# Editing a helical minibinder against a pyridoxamine 5'-phosphate oxidase family protein

The surface covered by the binder consisted of loops and adjoining strands, where aromatic rings and prolines lay among polar side chains and arginines. It belonged to a pyridoxamine 5'-phosphate oxidase family protein from Nocardioidaceae. All structures and binding outcomes here were computed, not measured.

Target sequence: MSELAVMTEEKCLSLLQGSEVGRVALCMPEGPQIFPVNFTVVDDAVIFRTTPYSVLGTHAWQTRLAMEVDHIDYERSAGWSVVISGPGTRVDAGPMLDDIVHRWNPQPWAAGTRPLYVRLRWDRISGRRIGDWTEDNELPVQRGS

Starting binder: SKEEILRELRSISFSYASAFGEFYKELVESGKASEEELDEIYDEFLDFSVSFNKFINAYAASN

In silico complex, binder last:
């Protein structure tokens, strides 16, 4: 059961690429903190934006980050969850930032000062199916009531 | 011990990050600084933070 629930890294990446909202976890001395973010995937990294003086913005450079992304179909009690983890770095001026601005600019959570773009290049990616999740195009003919 | 020193260095990095965040927020709210000045001081903070983390990692890896 648990082995069948574990998804391949390729499937995890595919699900991540189809998503736009996740939850970044930051390990603080007083305990973990979680921040919802909009993100986009570029190669083996996610890019998200935050405000410069937020806890996430000022502390992303001090420790490793994790991000969780999920989808839940509450009627079927099924879905999936993907977690990535790795270091966060600033997206420097150059071709990557230009591409992000032109093609993959994540939506901001809040208005404010100049946005800060953070790159989380994961060195760990894993995911699991929740319940008996299957994609809609794989479902058998629905049974009648 | 090296482990104890590393723990303290990491604590220092979190402490200055928190203090900078409060300082920067006040600077924004006070109107004392232009947008260009705000960007500059924030960029310097990020560059410092990256350098400090590199220092900690280098110390952690040393014999």

The binder met this surface with two helices. Helix 1 ran from target Met28, Pro29 and His59 to target Pro52 and Tyr53. Helix 2 lay against target Pro52, Thr58, Trp61 and Leu116 and presented aspartates to target Arg90 and Arg114. Each trial edited the incumbent, meaning the best binder so far, and was compared with it.

## Trial 1: Ala17Pro and Phe45Glu

Binder Ala17, in helix 1, rested against target Thr58 and His59, while binder Phe45 reached the same threonine from helix 2. With both replaced, predicted affinity was far lower, and the edits were dropped. The variant could not be placed reliably. Proline may have distorted the helix, or glutamate may have put charge into a nonpolar contact.

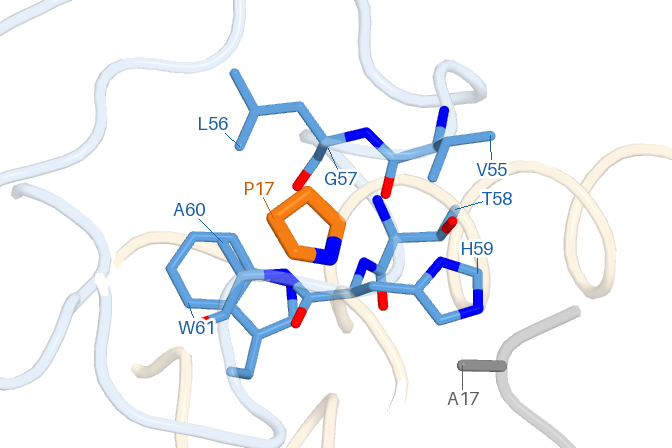
Ala17Pro overlaid on the incumbent's pose near target Thr58 and His59, with the old side chain gray, the new one orange and target residues blue. The close-ups each come from a single predicted structure, whose polar contacts are dashed; the discussion ignores those that don't recur across predictions.

## Trial 2: Tyr42Asn

In helix 2, binder Tyr42 touched target Pro52 and Leu116 and hydrogen-bonded to the backbone of target Pro52 and Gly57. The asparagine variant was predicted to bind far more weakly and was discarded. Its placement was uncertain, but asparagine was probably too short to supply either the ring's packing or the hydroxyl's reach.

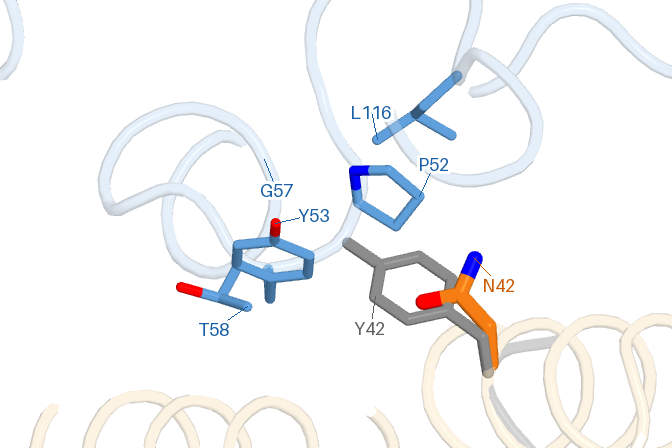
Tyr42Asn overlaid on the incumbent's pose beside target Pro52, Gly57 and Leu116.

## Trial 3: Ser13Asn and Phe20Asn

In helix 1, binder Ser13 had no consistent target contact, and binder Phe20 only grazed target Thr58. The pair was predicted to diminish binding, so the incumbent stayed. No dependable binding geometry emerged, and the sparse original contacts did not explain the loss. Phe20 may have helped support the binder's own fold.

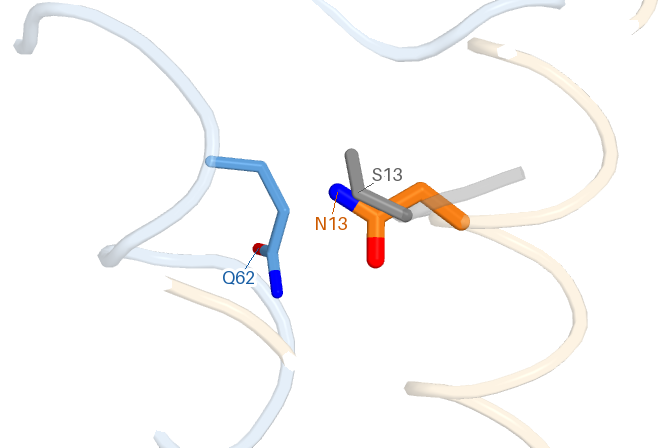
Ser13Asn with target Gln62.

## Trial 4: Tyr24Leu and Asp39Glu

Binder Tyr24, in helix 1, lay against target Pro52 and Tyr53, and binder Asp39, in helix 2, formed a salt bridge with target Arg114. Predicted affinity was about the same, and neither edit was kept. Both replacements retained those contacts, while binder Val28 met target Tyr53 and binder Tyr42 gained a hydrogen bond to target Trp61. Preserving nonpolar bulk and negative charge apparently sufficed.

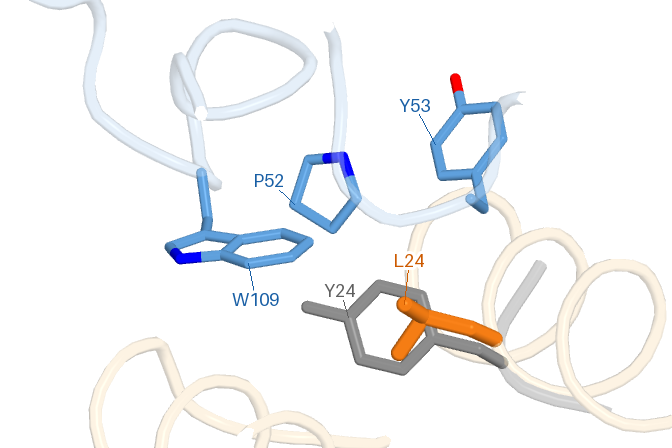
Tyr24Leu beside target Pro52, Tyr53 and Trp109.

## Trial 5: Gly21Leu

Binder Gly21, in helix 1, made only glancing contact with target Tyr53 and Thr58. Leucine was predicted to diminish binding sharply and was rejected. The modelled complex was unreliable, but crowding was a plausible cause: where a helix passes close to its target, glycine can fit precisely because it lacks a side chain.

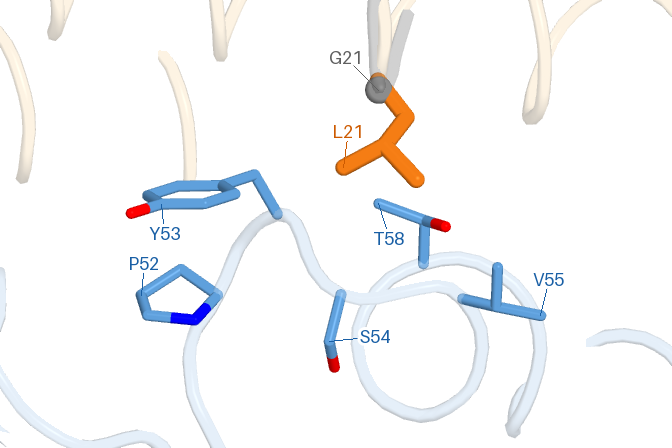
Gly21Leu overlaid on the incumbent's pose near target Tyr53 and Thr58.

## Trial 6: Phe14Glu and Ala17Gln

Binder Phe14 covered target Met28, Pro29 and His59, and binder Ala17, a turn along helix 1, touched target Thr58 and His59. The double edit gave far lower predicted affinity and was set aside. Its contacts could not be assigned with confidence. A carboxylate would likely suit the methionine and proline poorly, though the glutamine's share was not isolated.

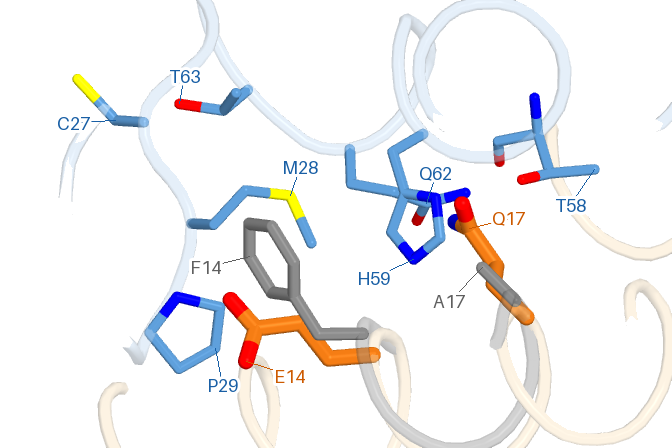
Phe14Glu and Ala17Gln overlaid on the incumbent's pose near target Met28, Pro29, Thr58 and His59.

## Trial 7: Phe14His

Binder Phe14, the ring against target Met28, Pro29 and His59, was next changed alone. Predicted binding was essentially unchanged, and phenylalanine stayed. Histidine kept those partners, also touched target Gln62, and made a hydrogen bond through its backbone to target His59. A more polar flat ring seemed able to do the same job.

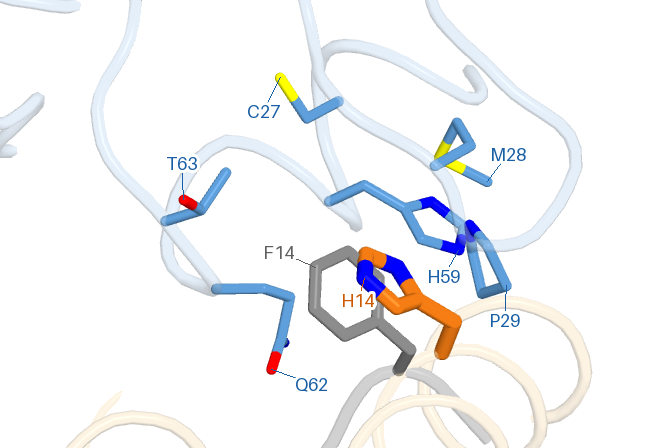
Phe14His among target Met28, Pro29, His59 and Gln62.

## Trial 8: Ser18Pro

Binder Ser18, in helix 1, hydrogen-bonded to target His59. With proline there, the design was predicted to bind more weakly and was not retained. Its position on the target was uncertain. Proline lacks both serine's hydroxyl and the backbone NH that sustains a helix, and either absence could have mattered.

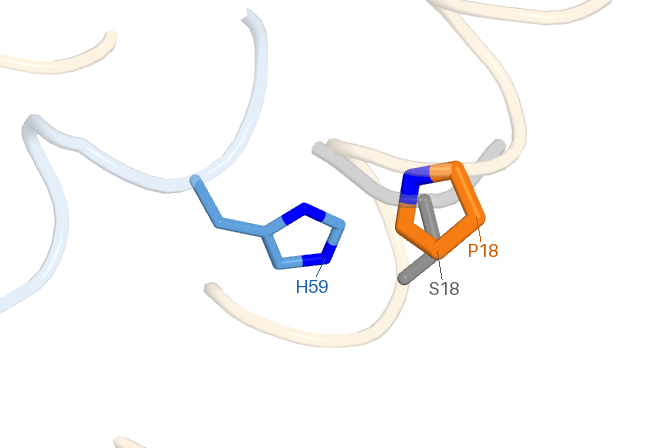
Ser18Pro with target His59.

## Trial 9: Val28Leu and Lys54Leu

Binder Val28, in helix 1, brushed target Thr113, whereas binder Lys54, in helix 2, had no lasting partner on the target. Predicted affinity was far higher, and this variant became the incumbent.

Binder Leu28 reached target Tyr53 and Gly112, and binder Leu54 touched target Gln62. Binder Tyr42 gained a hydrogen bond to target Trp61, and the salt bridge with target Arg114 passed from binder Asp39 to Asp43. Added nonpolar contact probably helped, although this trial alone could not apportion the credit.

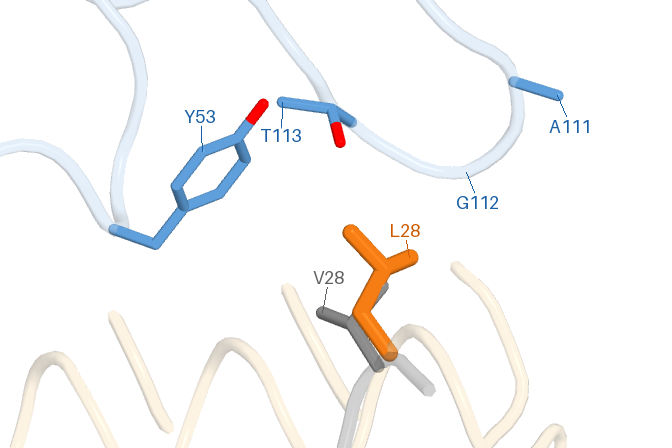
Val28Leu beside target Tyr53, Gly112 and Thr113.

## Trial 10: Leu46Tyr

Binder Leu46, in helix 2, sat against target Trp61 and Arg90. Tyrosine was predicted to boost binding and was carried forward. It preserved both contacts and added a hydrogen bond to the backbone of target Arg90, while binder Asp47 lost its salt bridge to that arginine. A ring anchored by its hydroxyl seemed worth more than the lost charge pair.

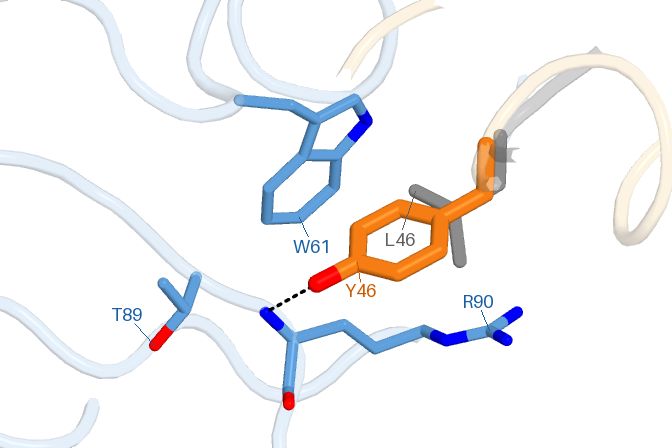
Leu46Tyr with target Trp61, Thr89 and Arg90.

## Trial 11: Tyr24Asn and Asn53Tyr

Binder Tyr24 contacted target Pro52 and Tyr53. Binder Asn53, in helix 2, hydrogen-bonded to the backbone of target Trp61 and touched target Gln62. The variant was predicted to bind far more weakly, leaving the incumbent in place.

Binder Asn24 kept only target Tyr53. The new tyrosine lay on target Gln62 and Thr63 without the backbone bond, and binder Ser49 gained a hydrogen bond to target Gln62. Losing the proline contact, the backbone bond or both could have been responsible.

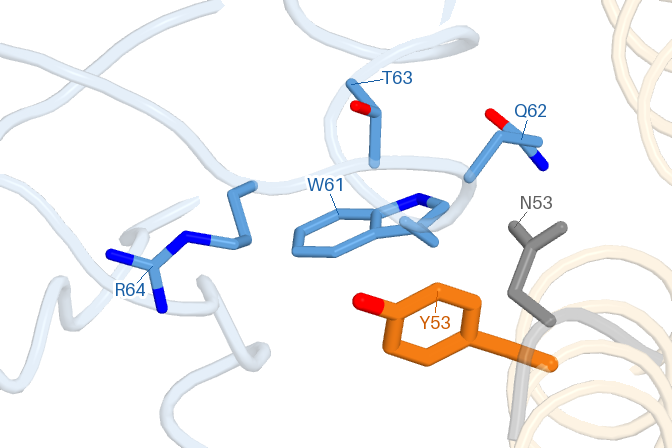
Asn53Tyr near target Trp61, Gln62 and Thr63.

## Trial 12: Tyr24Leu and Tyr42Leu

Both binder tyrosines touched target Pro52. Tyr24 also met target Tyr53, while Tyr42 met target Leu116 and hydrogen-bonded to target Trp61 and the Gly57 backbone. Predicted affinity came out far lower, and the pair was dropped.

Binder Leu24 kept its predecessor's partners, but binder Leu42 lost the hydrogen bonds and target Leu116. It touched target Trp109, as did binder Leu28, Glu35 and Leu38. Since Tyr24Leu had been tolerated in trial 4, Tyr42Leu was the likelier cause.

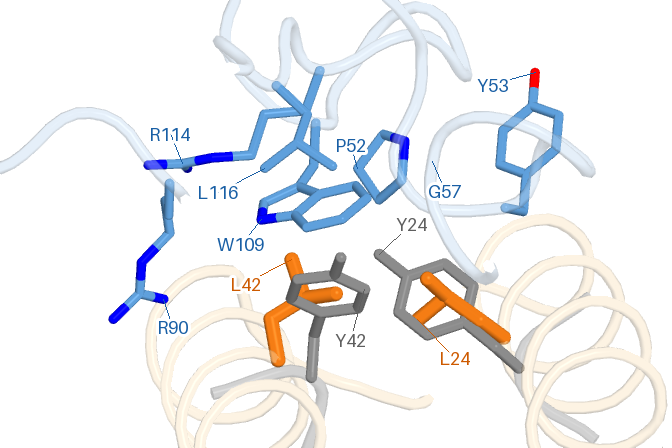
Tyr42Leu and Tyr24Leu among target Pro52, Tyr53, Gly57, Trp109 and Leu116.

## Trial 13: Asn57His

Binder Asn57, late in helix 2, hydrogen-bonded to the backbone of target Gln62. The edit left predicted affinity about level and was not adopted. Histidine made the same bond, suggesting that either polar side chain could serve.

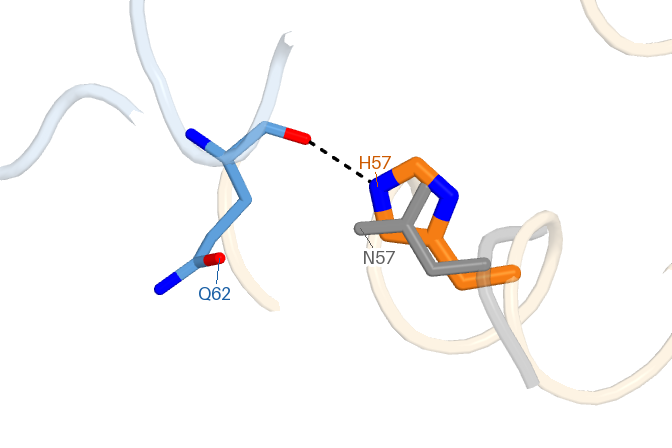
Asn57His with target Gln62.

## Trial 14: Leu54Lys

Binder Leu54, which rested on target Gln62, was returned to lysine. Predicted binding hardly moved, and the incumbent kept leucine. Lysine found no stable target contact, so the leucine's contact appeared dispensable. By inference, Val28Leu had supplied most of the gain in trial 9.

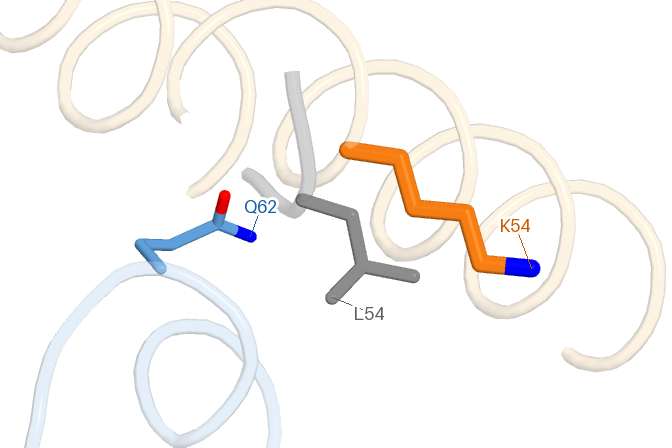
Leu54Lys with target Gln62.

## Trial 15: Ala17Arg

Binder Ala17 set its methyl group against target Thr58 and His59. The arginine variant was predicted to bind about as tightly, so alanine remained.

Arginine kept those contacts and hydrogen-bonded to target Gln62 and the backbone of target Thr58 and Trp61. Binder Ser49 traded contact with target Trp61 for a hydrogen bond to target Gln62. The cost of desolvating and ordering a long charged side chain may have cancelled the new bonds.

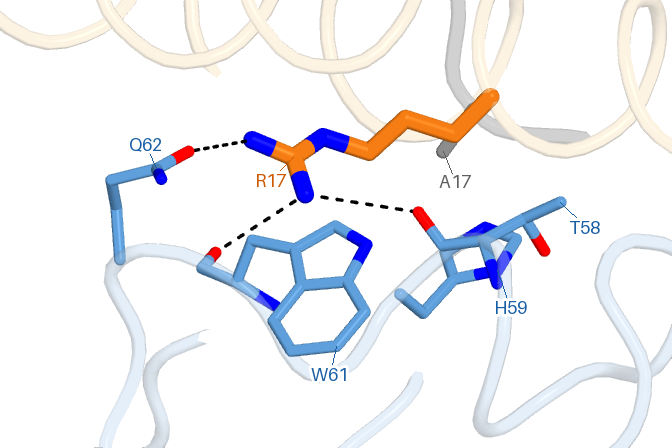
Ala17Arg among target Thr58, His59, Trp61 and Gln62.

## Trial 16: Val50Thr

Binder Val50, in helix 2, leaned on target Gln62. With threonine, the design was predicted to bind more tightly and became the incumbent. The new residue only skimmed target Trp61 and Gln62, so contacts did not explain the gain. A similarly sized but more polar side chain may have suited this edge of the interface.

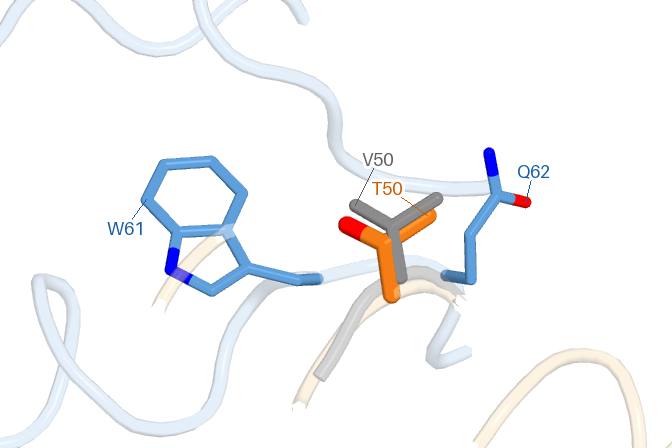
Val50Thr near target Trp61 and Gln62.

## Trial 17: Tyr24Glu

Binder Tyr24, still against target Pro52 and Tyr53, was replaced on its own. Predicted affinity was lower, and tyrosine was retained. Glutamate touched target Tyr53 but lost Pro52, as asparagine had. Leucine had held both, which suggested that the position needed nonpolar surface more than an aromatic ring.

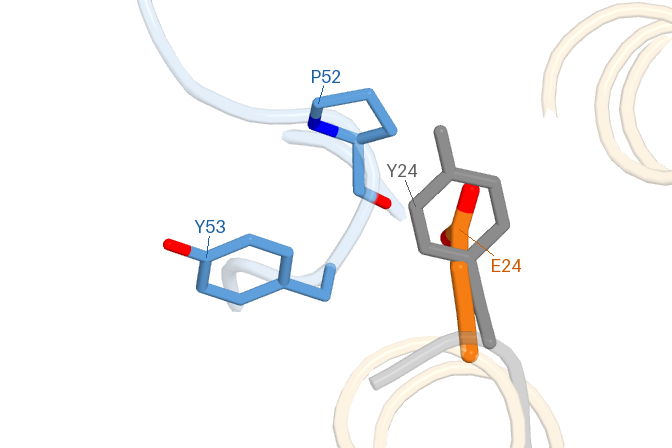
Tyr24Glu beside target Pro52 and Tyr53.

## Trial 18: Thr50Tyr

Binder Thr50 lay in light contact with target Trp61 and Gln62. Tyrosine was predicted to diminish binding and was not kept.

The ring found no consistent target partner. Binder Ser13 gained a hydrogen bond to target Gln62, and binder Phe14 reached target Gln62 and Thr63 but lost its backbone bond to target His59. Binder Ala17 left target Thr58, and binder Asn53 lost its bond to the target Trp61 backbone. The extra bulk may have shifted this end of the binder.

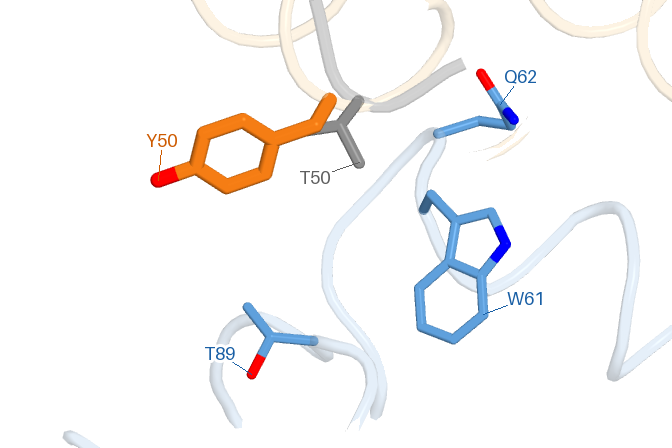
Thr50Tyr with target Trp61, Gln62 and Thr89.

## The final design: Val28Leu, Leu46Tyr, Val50Thr and Lys54Leu

The best design was the incumbent from trial 16, which was predicted to bind far more tightly than the start.

Final binder: SKEEILRELRSISFSYASAFGEFYKELLESGKASEEELDEIYDEFYDFSTSFNLFINAYAASN

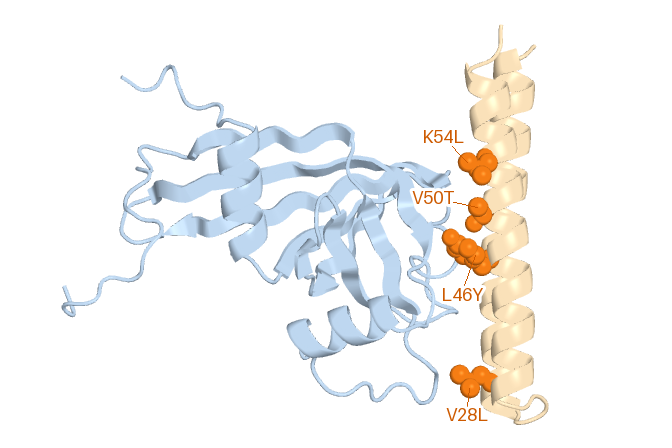
The whole final complex, with the target pale blue, the binder pale orange and side chains that differ from the start as orange spheres.

## What this target wants from a binder

On helix 2, the predictions favored tyrosines at binder positions 42 and 46, each combining packing with a hydrogen bond to the target backbone, at Gly57 and Arg90 respectively. Acidic residues at binder positions 39 and 43 complemented target Arg114 and Arg90, although neither charge was ever removed. Farther along the binder, small polar threonine did best at 50, asparagine or histidine served at 57, and leucine or lysine at 54. Binder Asn53 supplied another bond to the target backbone but was never edited alone.

On helix 1, the predictions favored nonpolar bulk around target Pro52 and Tyr53, with tyrosine or leucine at binder position 24 and, by inference, leucine at 28. They also favored a flat ring at binder position 14, serine at 18 and glycine at 21, while 17 accepted alanine or arginine.

The predictions argued against prolines in helix 1, bulk at binder positions 21 and 50, glutamate at 24, and shorter replacements for Tyr42. Glutamate at 14 or 45 and asparagine at 13, 20 or 24 were suspect only from paired edits. Extra contacts alone did not ensure higher predicted affinity.